The target was a SnoaL-like domain-containing protein.

Target sequence: MGTILKENAVSFLQLVASGNVREAYQRYAGPNFRHHNPFFRGDAHSLMLAMEENAAKNPHKILEVKRAIEEGNIVAVHSHVKQNQEDLGGAVVHIFRFHNDQIVELWDVGQPIPADSPNENGMF

Starting nanobody, numbered sequentially along its chain: QLQLVESGGGLVQAGGSMRLSCAASGTIRGFTVGWHRQAPGKQRELVAKIEGGSTYYDDSVKGRFTISRDNTKNTVYLQMNSLKVEDTAVYYCAAGIFALLWIQYWGQGTQVTVSS

A model of the two together, with the target as the first chain:
Amino acid sequence: MGTILKENAVSFLQLVASGNVREAYQRYAGPNFRHHNPFFRGDAHSLMLAMEENAAKNPHKILEVKRAIEEGNIVAVHSHVKQNQEDLGGAVVHIFRFHNDQIVELWDVGQPIPADSPNENGMF
Amino acid sequence: QLQLVESGGGLVQAGGSMRLSCAASGTIRGFTVGWHRQAPGKQRELVAKIEGGSTYYDDSVKGRFTISRDNTKNTVYLQMNSLKVEDTAVYYCAAGIFALLWIQYWGQGTQVTVSS
């Protein structure tokens, strides 16, 4: 049987990527949800607003989930994200902590994909 | 919200030089920064960017354009030398960062017109 937590994490990301940011937060964000991206205030609302405004100005984002790993109430999702079809994009890992099947904590780490790389295996 | 404001555009004769500046309203440390341009009737294209410690230049500007940044002034520069008529475009500053997904900020653009 699949797990609810992996499905919730992936669904949250897919909604955000499609521009349905407020819906993603409404469905999956738990009370006192906080994040750890160093470039934004750590509360859920500030990041939600930034993502919502950015989605309106950049409406063709693409998210391709490569894998998800679950341990207890923690889910890590490894994805290829792009601004649009022509973008090389970046590799991102999102780490979610859940409580009562809702997101209460989020870490993200990303690395842009270089156009020219000596690594023949690519980023995925 | 990071605000980006370009300056330094204008009219210049072919073979001349011009420097564009992009002032950011907050820190750009950690951002991928760059310049794009859009000529009349064409799509916006990447001209140059700084990503981490690496720079990228479109083949059409290599050897003529230099991108740089001053993190203490939160400013990005584009030095344009040996300008050609085909460099005529509106030039846009861009800054991006990974946060949840990719967040991209754009300036409003500055016109560069190269006359022969």
């Amino acid at each position: 049987m699949g797990t609810i937590l992996k499905e919730n994490a992936v669904s949250f990301l897919q909604l955000v990527a499609s521009g349905n940011v407020r819906e993603a937060y409404q469905r999956y964000a738990g009370p006192n949800f906080r994040h750890h991206n160093p470039f934004f205030r750590g509360d859920a609302h500030s990041l939600m607003l930034a993502m919502e405004e950015n989605a309106a100005k950049n409406p063709h984002k693409i998210l391709e989930v490569k894998r998800a790993i679950e341990e207890g109430n923690i889910v890590a999702v490894h994805s290829h994200v792009k601004q649009n079809q022509e973008d090389l994009g970046g590799a991102v890992v999102h780490i979610f902590r859940f409580h009562n099947d809702q997101i209460v904590e989020l870490w993200d780490v990303g690395q842009p994909i270089p156009a020219d790389s000596p690594n023949e295996n690519g980023m995925f | 919200q990071l605000q980006l404001v370009e300056s330094g555009g204008g009219l210049v004769q072919a073979g001349g030089s011009m420097r564009l500046s992009c002032a950011a309203s907050g820190t750009i440390r950690g951002f991928t920064v760059g310049w794009h341009r859009q000529a009349p009737g064409k799509q916006r294209e990447l001209v140059a960017k700084i990503e981490g410690g690496s720079t990228y230049y479109d083949d059409s500007v290599k050897g003529r354009f230099t991108i740089s940044r001053d993190n203490t002034k939160n400013t990005v520069y584009l030095q344009m030398n040996s300008l050609k008529v085909e460099d005529t475009a509106v030039y846009y500053c861009a800054a991006g960062i990974f946060a949840l997904l990719w967040i991209q900020y754009w300036g409003q653009g500055t016109q560069v017109t190269v006359s022969s």

All structures and binding outcomes described here were computed, not measured.

The first variant made the swap W102->Q in the binder's CDR3 and was predicted to be severely damaging. The tryptophan had rested against target Q83, with a backbone hydrogen bond to target K61. The variant could not be placed reliably on the target, which suggested that the ring helped seat the loop in the starting sequence.

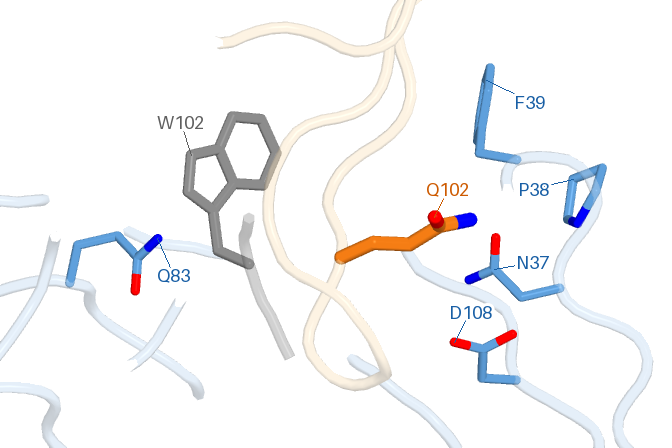
The binder swap W102->Q, with the old side chain in gray, the new one in orange and target residues, including N37, F39 and Q83, in blue. Only one of the repeated predictions is pictured each time, with dashes for its possible hydrogen bonds; the description keeps to bonds found in a majority of the models.

Pairing E51->Q in CDR2 with L100->A in CDR3 decreased predicted affinity. Binder E51 had touched target P112, while L100 had sat among the target's hydrophobic F12, V16, L47 and M51. No dependable complex emerged. Alanine was probably too short to fill that pocket, although the two swaps were not separated.

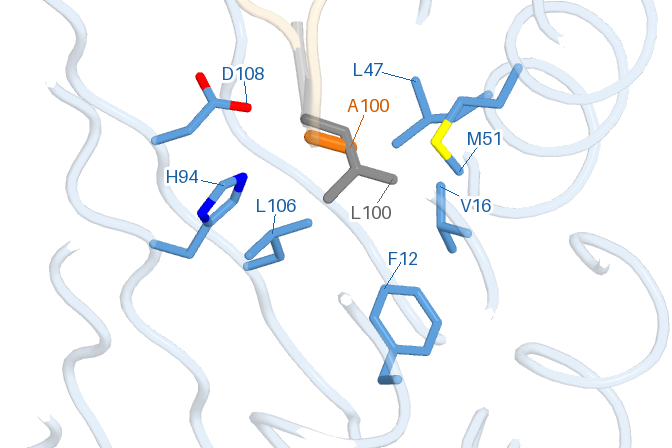
L100->A among target F12, V16, L47 and M51.

With G30->M in CDR1 and L100->Y, the nanobody was predicted to bind more weakly. Binder G30 had only grazed target F39, whereas L100 had both filled its pocket and made backbone hydrogen bonds to target H94 and D108. The new binding geometry was uncertain, but a rigid ring with a polar tip may have fitted poorly there.

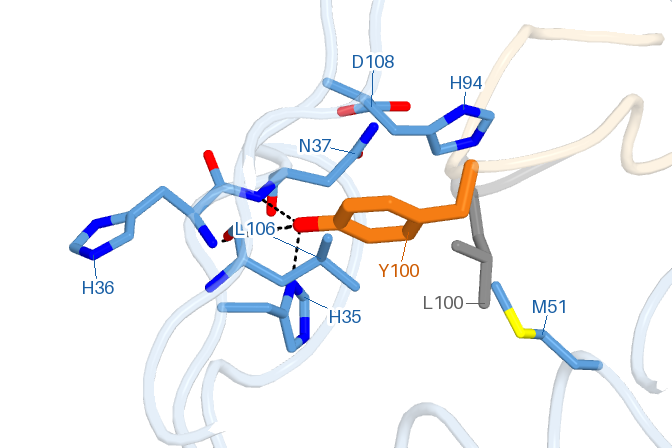
L100->Y near target N37, M51, H94 and D108.

The single swap L100->R was strongly disfavored by the calculation. It gave no trustworthy model of the complex. Arginine carries a charge that is costly to remove from water, so it likely suited the oily pocket around target F12 and M51 far less than leucine did.

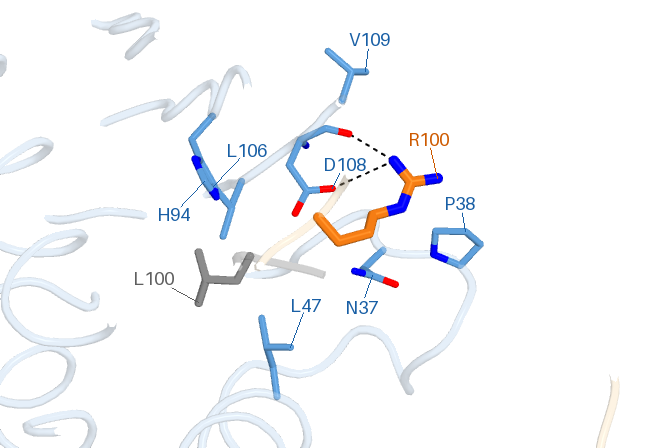
L100->R near target L47, H94, L106 and D108.

Predicted affinity decreased or increased with side-chain chemistry and loop shape alike, and the CDR3 swaps I97->P and F98->R, which touched both, decreased it sharply. Binder I97 had leaned on target F39 and F40, and F98 had covered target V81, G90, V92, G110 and P112. With no reliable placement, the cause stayed open: proline may have distorted the loop, or arginine may have mismatched a nonpolar surface.

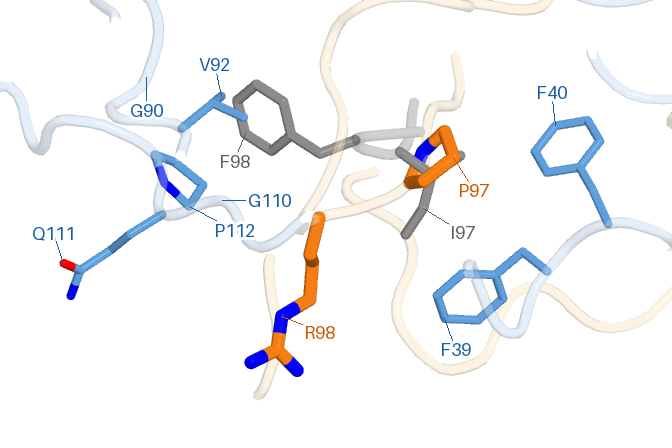
I97->P and F98->R laid onto the earlier design's pose, with target F39, F40, V92 and P112.

A variant carrying F98->L and W102->Y was predicted to be tolerated, with about the same binding, and was not kept. Binder L98 only brushed the surface that phenylalanine had covered and lost the backbone hydrogen bond to target N37. Y102 preserved the tryptophan's contacts. Binder Q104 gained a backbone hydrogen bond to target N58 and contact with Q83, perhaps offsetting the losses.

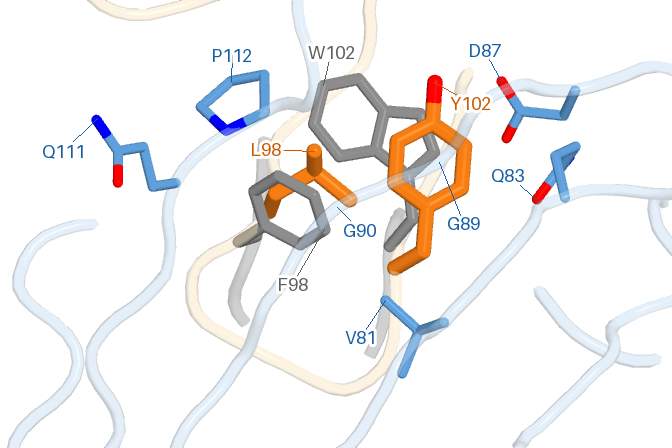
F98->L and W102->Y beside target V81, Q83, G90 and P112.

The swaps G30->F and I103->F left predicted affinity essentially unchanged. Binder F30 settled against target F39, and F103 in CDR3 kept the isoleucine's contacts with target F40, M51 and N54 while adding A50. There seemed to be room for larger hydrophobic groups but no net reward, so the starting sequence remained the best design so far.

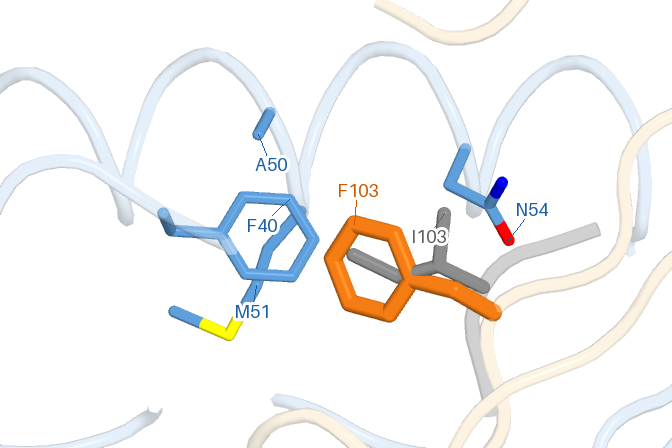
I103->F against target F40, A50, M51 and N54.

Together, A99->V and L101->K in CDR3 were predicted to be highly damaging. Binder A99 had lain against target F40, and L101 against target V16, A17, M51 and V81. The variant found no convincing position. Placing a charged lysine on that nonpolar patch was a plausible cause, though the bulkier valine may have contributed.

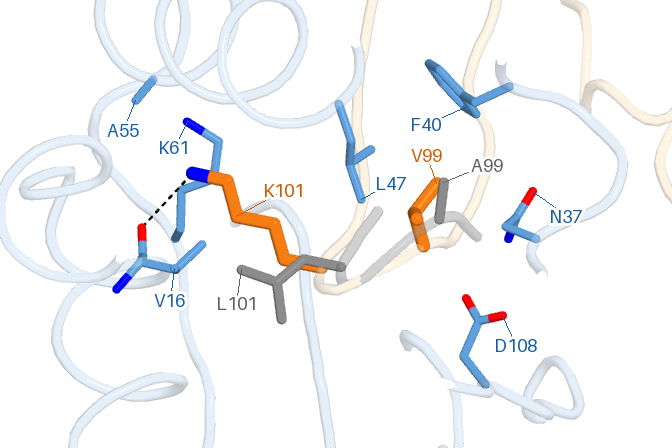
A99->V and L101->K near target V16, F40, L47 and K61.

Combining W102->Q with Q104->D in CDR3 was predicted to be advantageous, and this became the best design so far. Binder Q102 retained the contacts with target K61 and Q83. D104 kept a backbone hydrogen bond to target N54 and now both touched and hydrogen-bonded to target Q83. Elsewhere, binder F98 gained target Q111 and L100 lost target V16. Since W102->Q alone had been strongly disfavored, aspartate appeared to make the glutamine workable, perhaps by securing the loop to this polar patch.

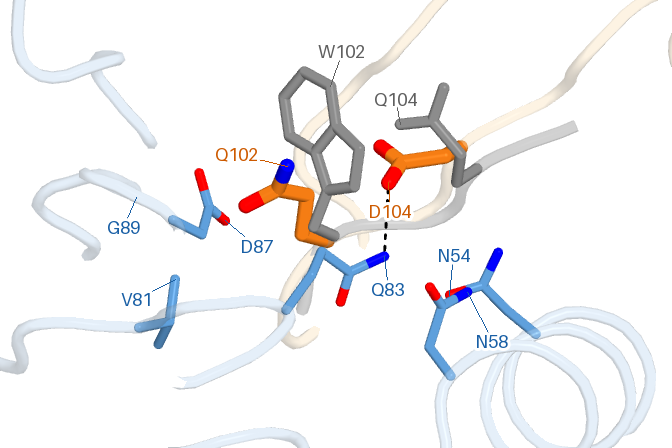
W102->Q and Q104->D with target N54, N58, V81 and Q83.

On that new background, Y56->H in CDR2 and F98->V gave a variant predicted to bind much more weakly. Binder Y56 had contacted target A115, and F98 had spread across the surface from target V81 to P112. The complex could not be modelled with confidence. Valine may have been too small to replace the ring, but the histidine could also have mattered.

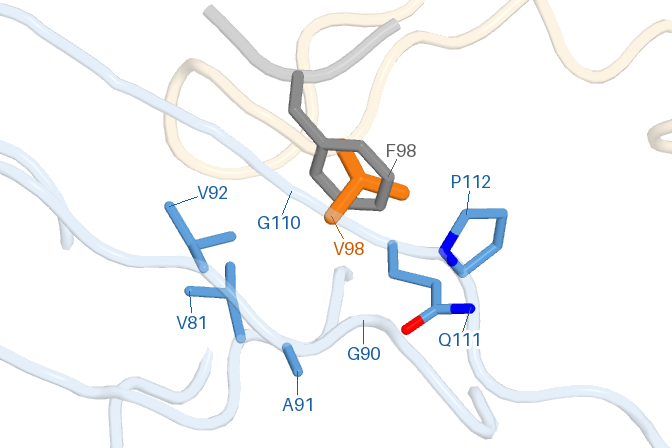
F98->V facing target V81, V92, G110 and P112.

The pair I97->L and I103->D was heavily disfavored by the calculation. Binder I97 had met target F39 and F40, and I103 had met target F40, A50, M51 and N54. No credible arrangement was found. A carboxylate on that largely hydrophobic surface seemed a likelier problem than the conservative move to leucine.

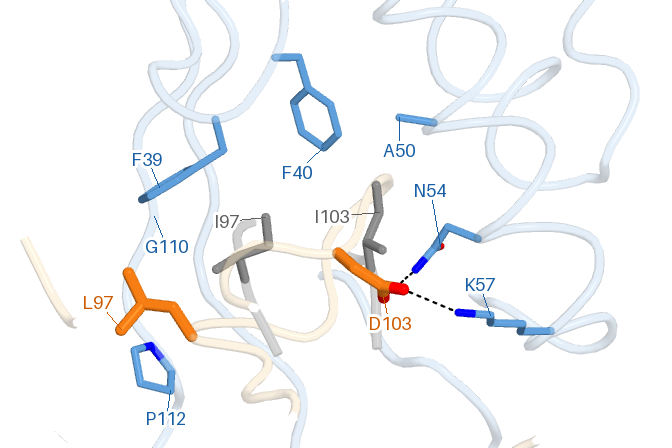
I97->L and I103->D near target F39, F40, A50 and N54.

By itself, I97->V increased predicted affinity and was carried forward. The shorter side chain stayed against target F39 but gave up F40, while binder L100 regained target V16. Valine keeps isoleucine's branching with less bulk and may have let the loop settle better, although the contacts did not clearly explain the gain.

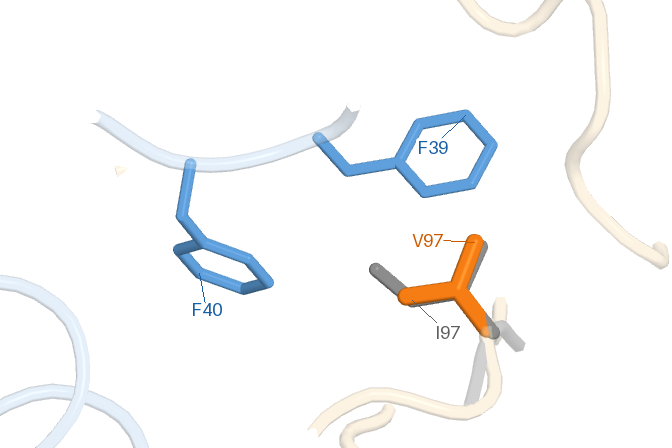
I97->V beside target F39 and F40.

After the swap L100->T, predicted affinity decreased steeply. Threonine kept the backbone hydrogen bonds to target H94 and D108 and lay against M51 and H94, but lost the leucine's contacts with target F12, V16, Y25 and L47. Binder L101 also traded target M51 for V81. The backbone bonds thus seemed insufficient without a hydrophobic side chain reaching into the pocket.

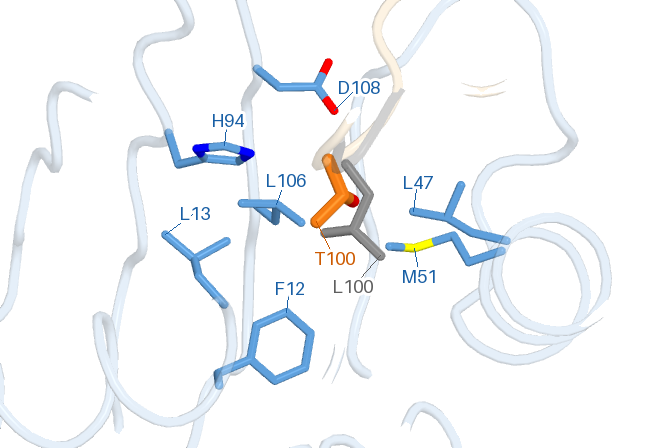
L100->T with target F12, L47, M51, H94 and D108.

The variant with R29->A in CDR1 and G96->L in CDR3 was favored by the calculation and became the best design so far. Binder A29, like the arginine, only skimmed target F39. L96 lightly touched target Q83, whereas glycine had made no lasting contact. Binder T27 gained target F39 and L101 gained target V81, while L100 lost target V16. The benefit may have been indirect, through loop shape, and could not be assigned to either swap.

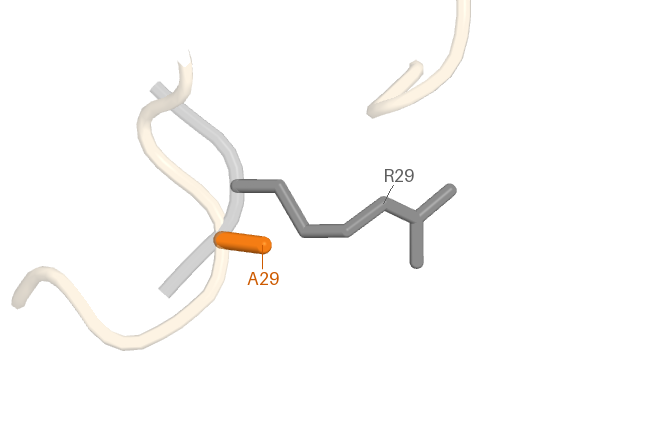
R29->A, with no target residue close enough to be drawn.

Introducing A29->L and F98->T was predicted to be very damaging. Binder position 29 still made only glancing contact with target F39. T98 held the backbone hydrogen bond to target N37 and the contact with V92, but lost target G90, G110, Q111 and P112. The small, polar threonine probably left too much of that surface uncovered, though it was not tested alone.

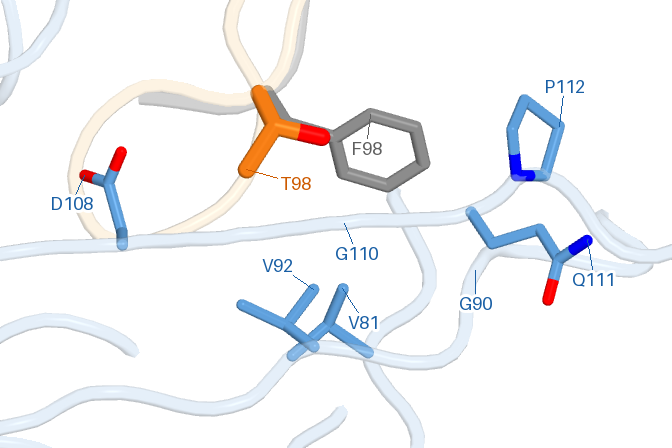
F98->T opposite target G90, V92, G110, Q111 and P112.

A variant with A99->T and L100->N was predicted to bind far more weakly. Binder A99 had touched target F40, and L100 had nestled among target F12, Y25, L47 and M51. Its placement was too uncertain to interpret, but both swaps brought polar groups to nonpolar contacts, where they would probably lack hydrogen-bond partners.

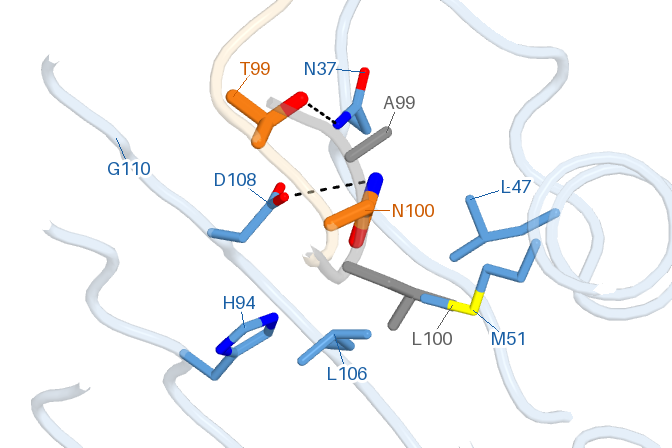
A99->T and L100->N near target N37, L47, M51 and H94.

With V97->F and L101->I, predicted affinity decreased greatly. Binder V97 had rested on target F39, and L101 on target V16, A17, M51 and V81. No well-defined complex resulted. Both new residues were hydrophobic, which pointed to shape: the ring may have been too large, or isoleucine's branch too near the backbone.

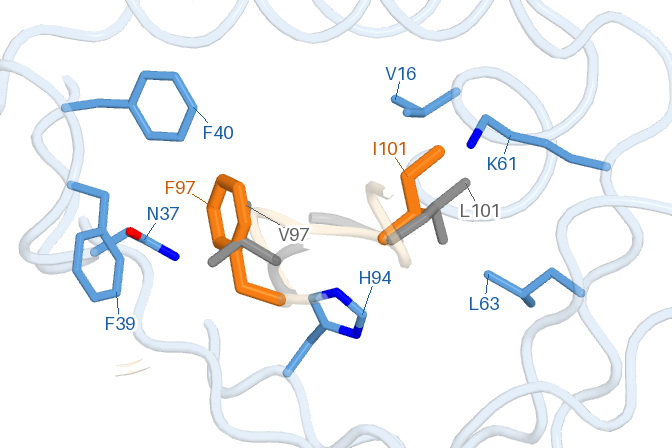
V97->F and L101->I near target V16, F39, F40 and L63.

The swaps Q102->W and D104->E were strongly disfavored by the calculation. Tryptophan added contacts with target G90 and P112 but lost the backbone hydrogen bond to K61, and binder F98 lost target Q111 and P112. Glutamate gave up the aspartate's hydrogen bonds to target N54 and N58. The large ring may have competed with F98 for space, while the longer acid may have overshot its partners.

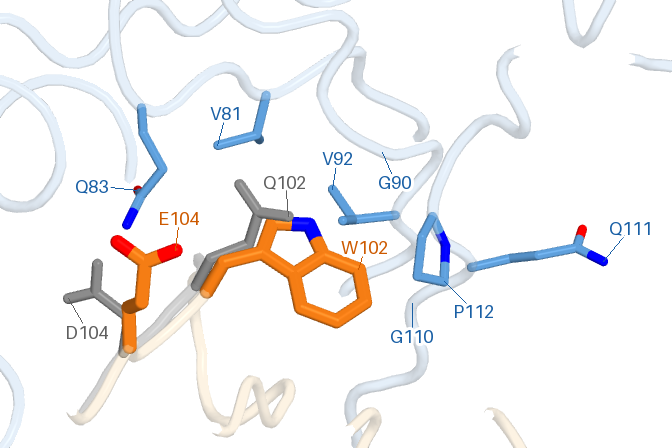
Q102->W and D104->E with target V81, Q83, G90 and P112.

Making E51->V along with A99->Y was predicted to be damaging. Binder V51 still touched target P112. Y99 reached beyond target F40 to H35, N37, L47, A50 and M51 and hydrogen-bonded to the L47 backbone. Binder V97 and L100 also gained contacts, but L100 lost target Y25, L101 lost target V81 and D104 lost its backbone hydrogen bond to target N54. Tyrosine may have won its contacts by displacing the rest of the loop, though its effect was not isolated.

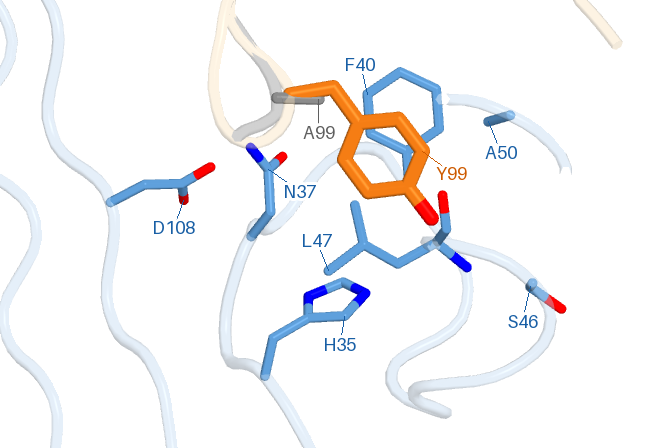
A99->Y among target H35, N37, F40, L47 and A50.

The best design overall carried R29->A, G96->L, I97->V, W102->Q and Q104->D, and was predicted to bind much more tightly than the starting nanobody, with a confidently modelled interface.

Final sequence: QLQLVESGGGLVQAGGSMRLSCAASGTIAGFTVGWHRQAPGKQRELVAKIEGGSTYYDDSVKGRFTISRDNTKNTVYLQMNSLKVEDTAVYYCAALVFALLQIDYWGQGTQVTVSS

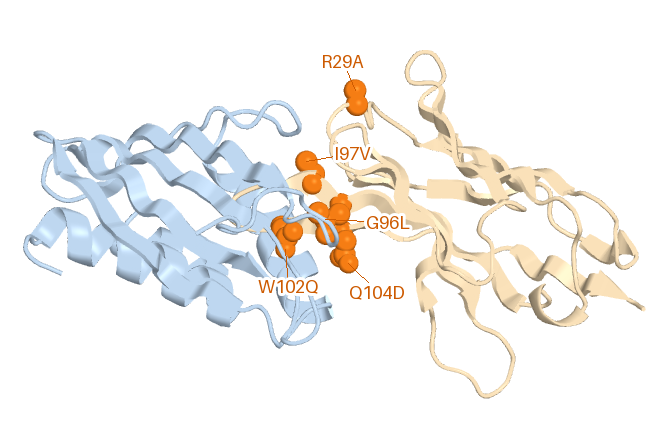
The whole final complex, with the target in pale blue, the binder in pale orange and the side chains that differ from the start as orange spheres.

Against this target, the predictions favored an interface carried by binder CDR3 positions 97 to 104. Leucine was preferred at 100, filling the pocket of target F12, Y25, L47 and M51 while making backbone hydrogen bonds to H94 and D108. Position 98 suited a sizeable hydrophobic residue over target V92 and P112, with phenylalanine covering it most fully and leucine tolerated in one pairing. Around these, the favored design had valine at 97, a small alanine at 99, leucine at 101 and isoleucine at 103, where phenylalanine also appeared acceptable.

At the polar edge formed by target N54, N58, K61 and Q83, the predictions favored binder Q102 and D104 as a pair, and disfavored that glutamine without the aspartate. They also favored A29 and L96 together, despite little direct contact. The variants they disfavored mostly put charged or polar groups into the hydrophobic stretch, shrank position 100, placed a small residue at 98, or added bulk at 97 or 99, although much of that evidence came from paired swaps.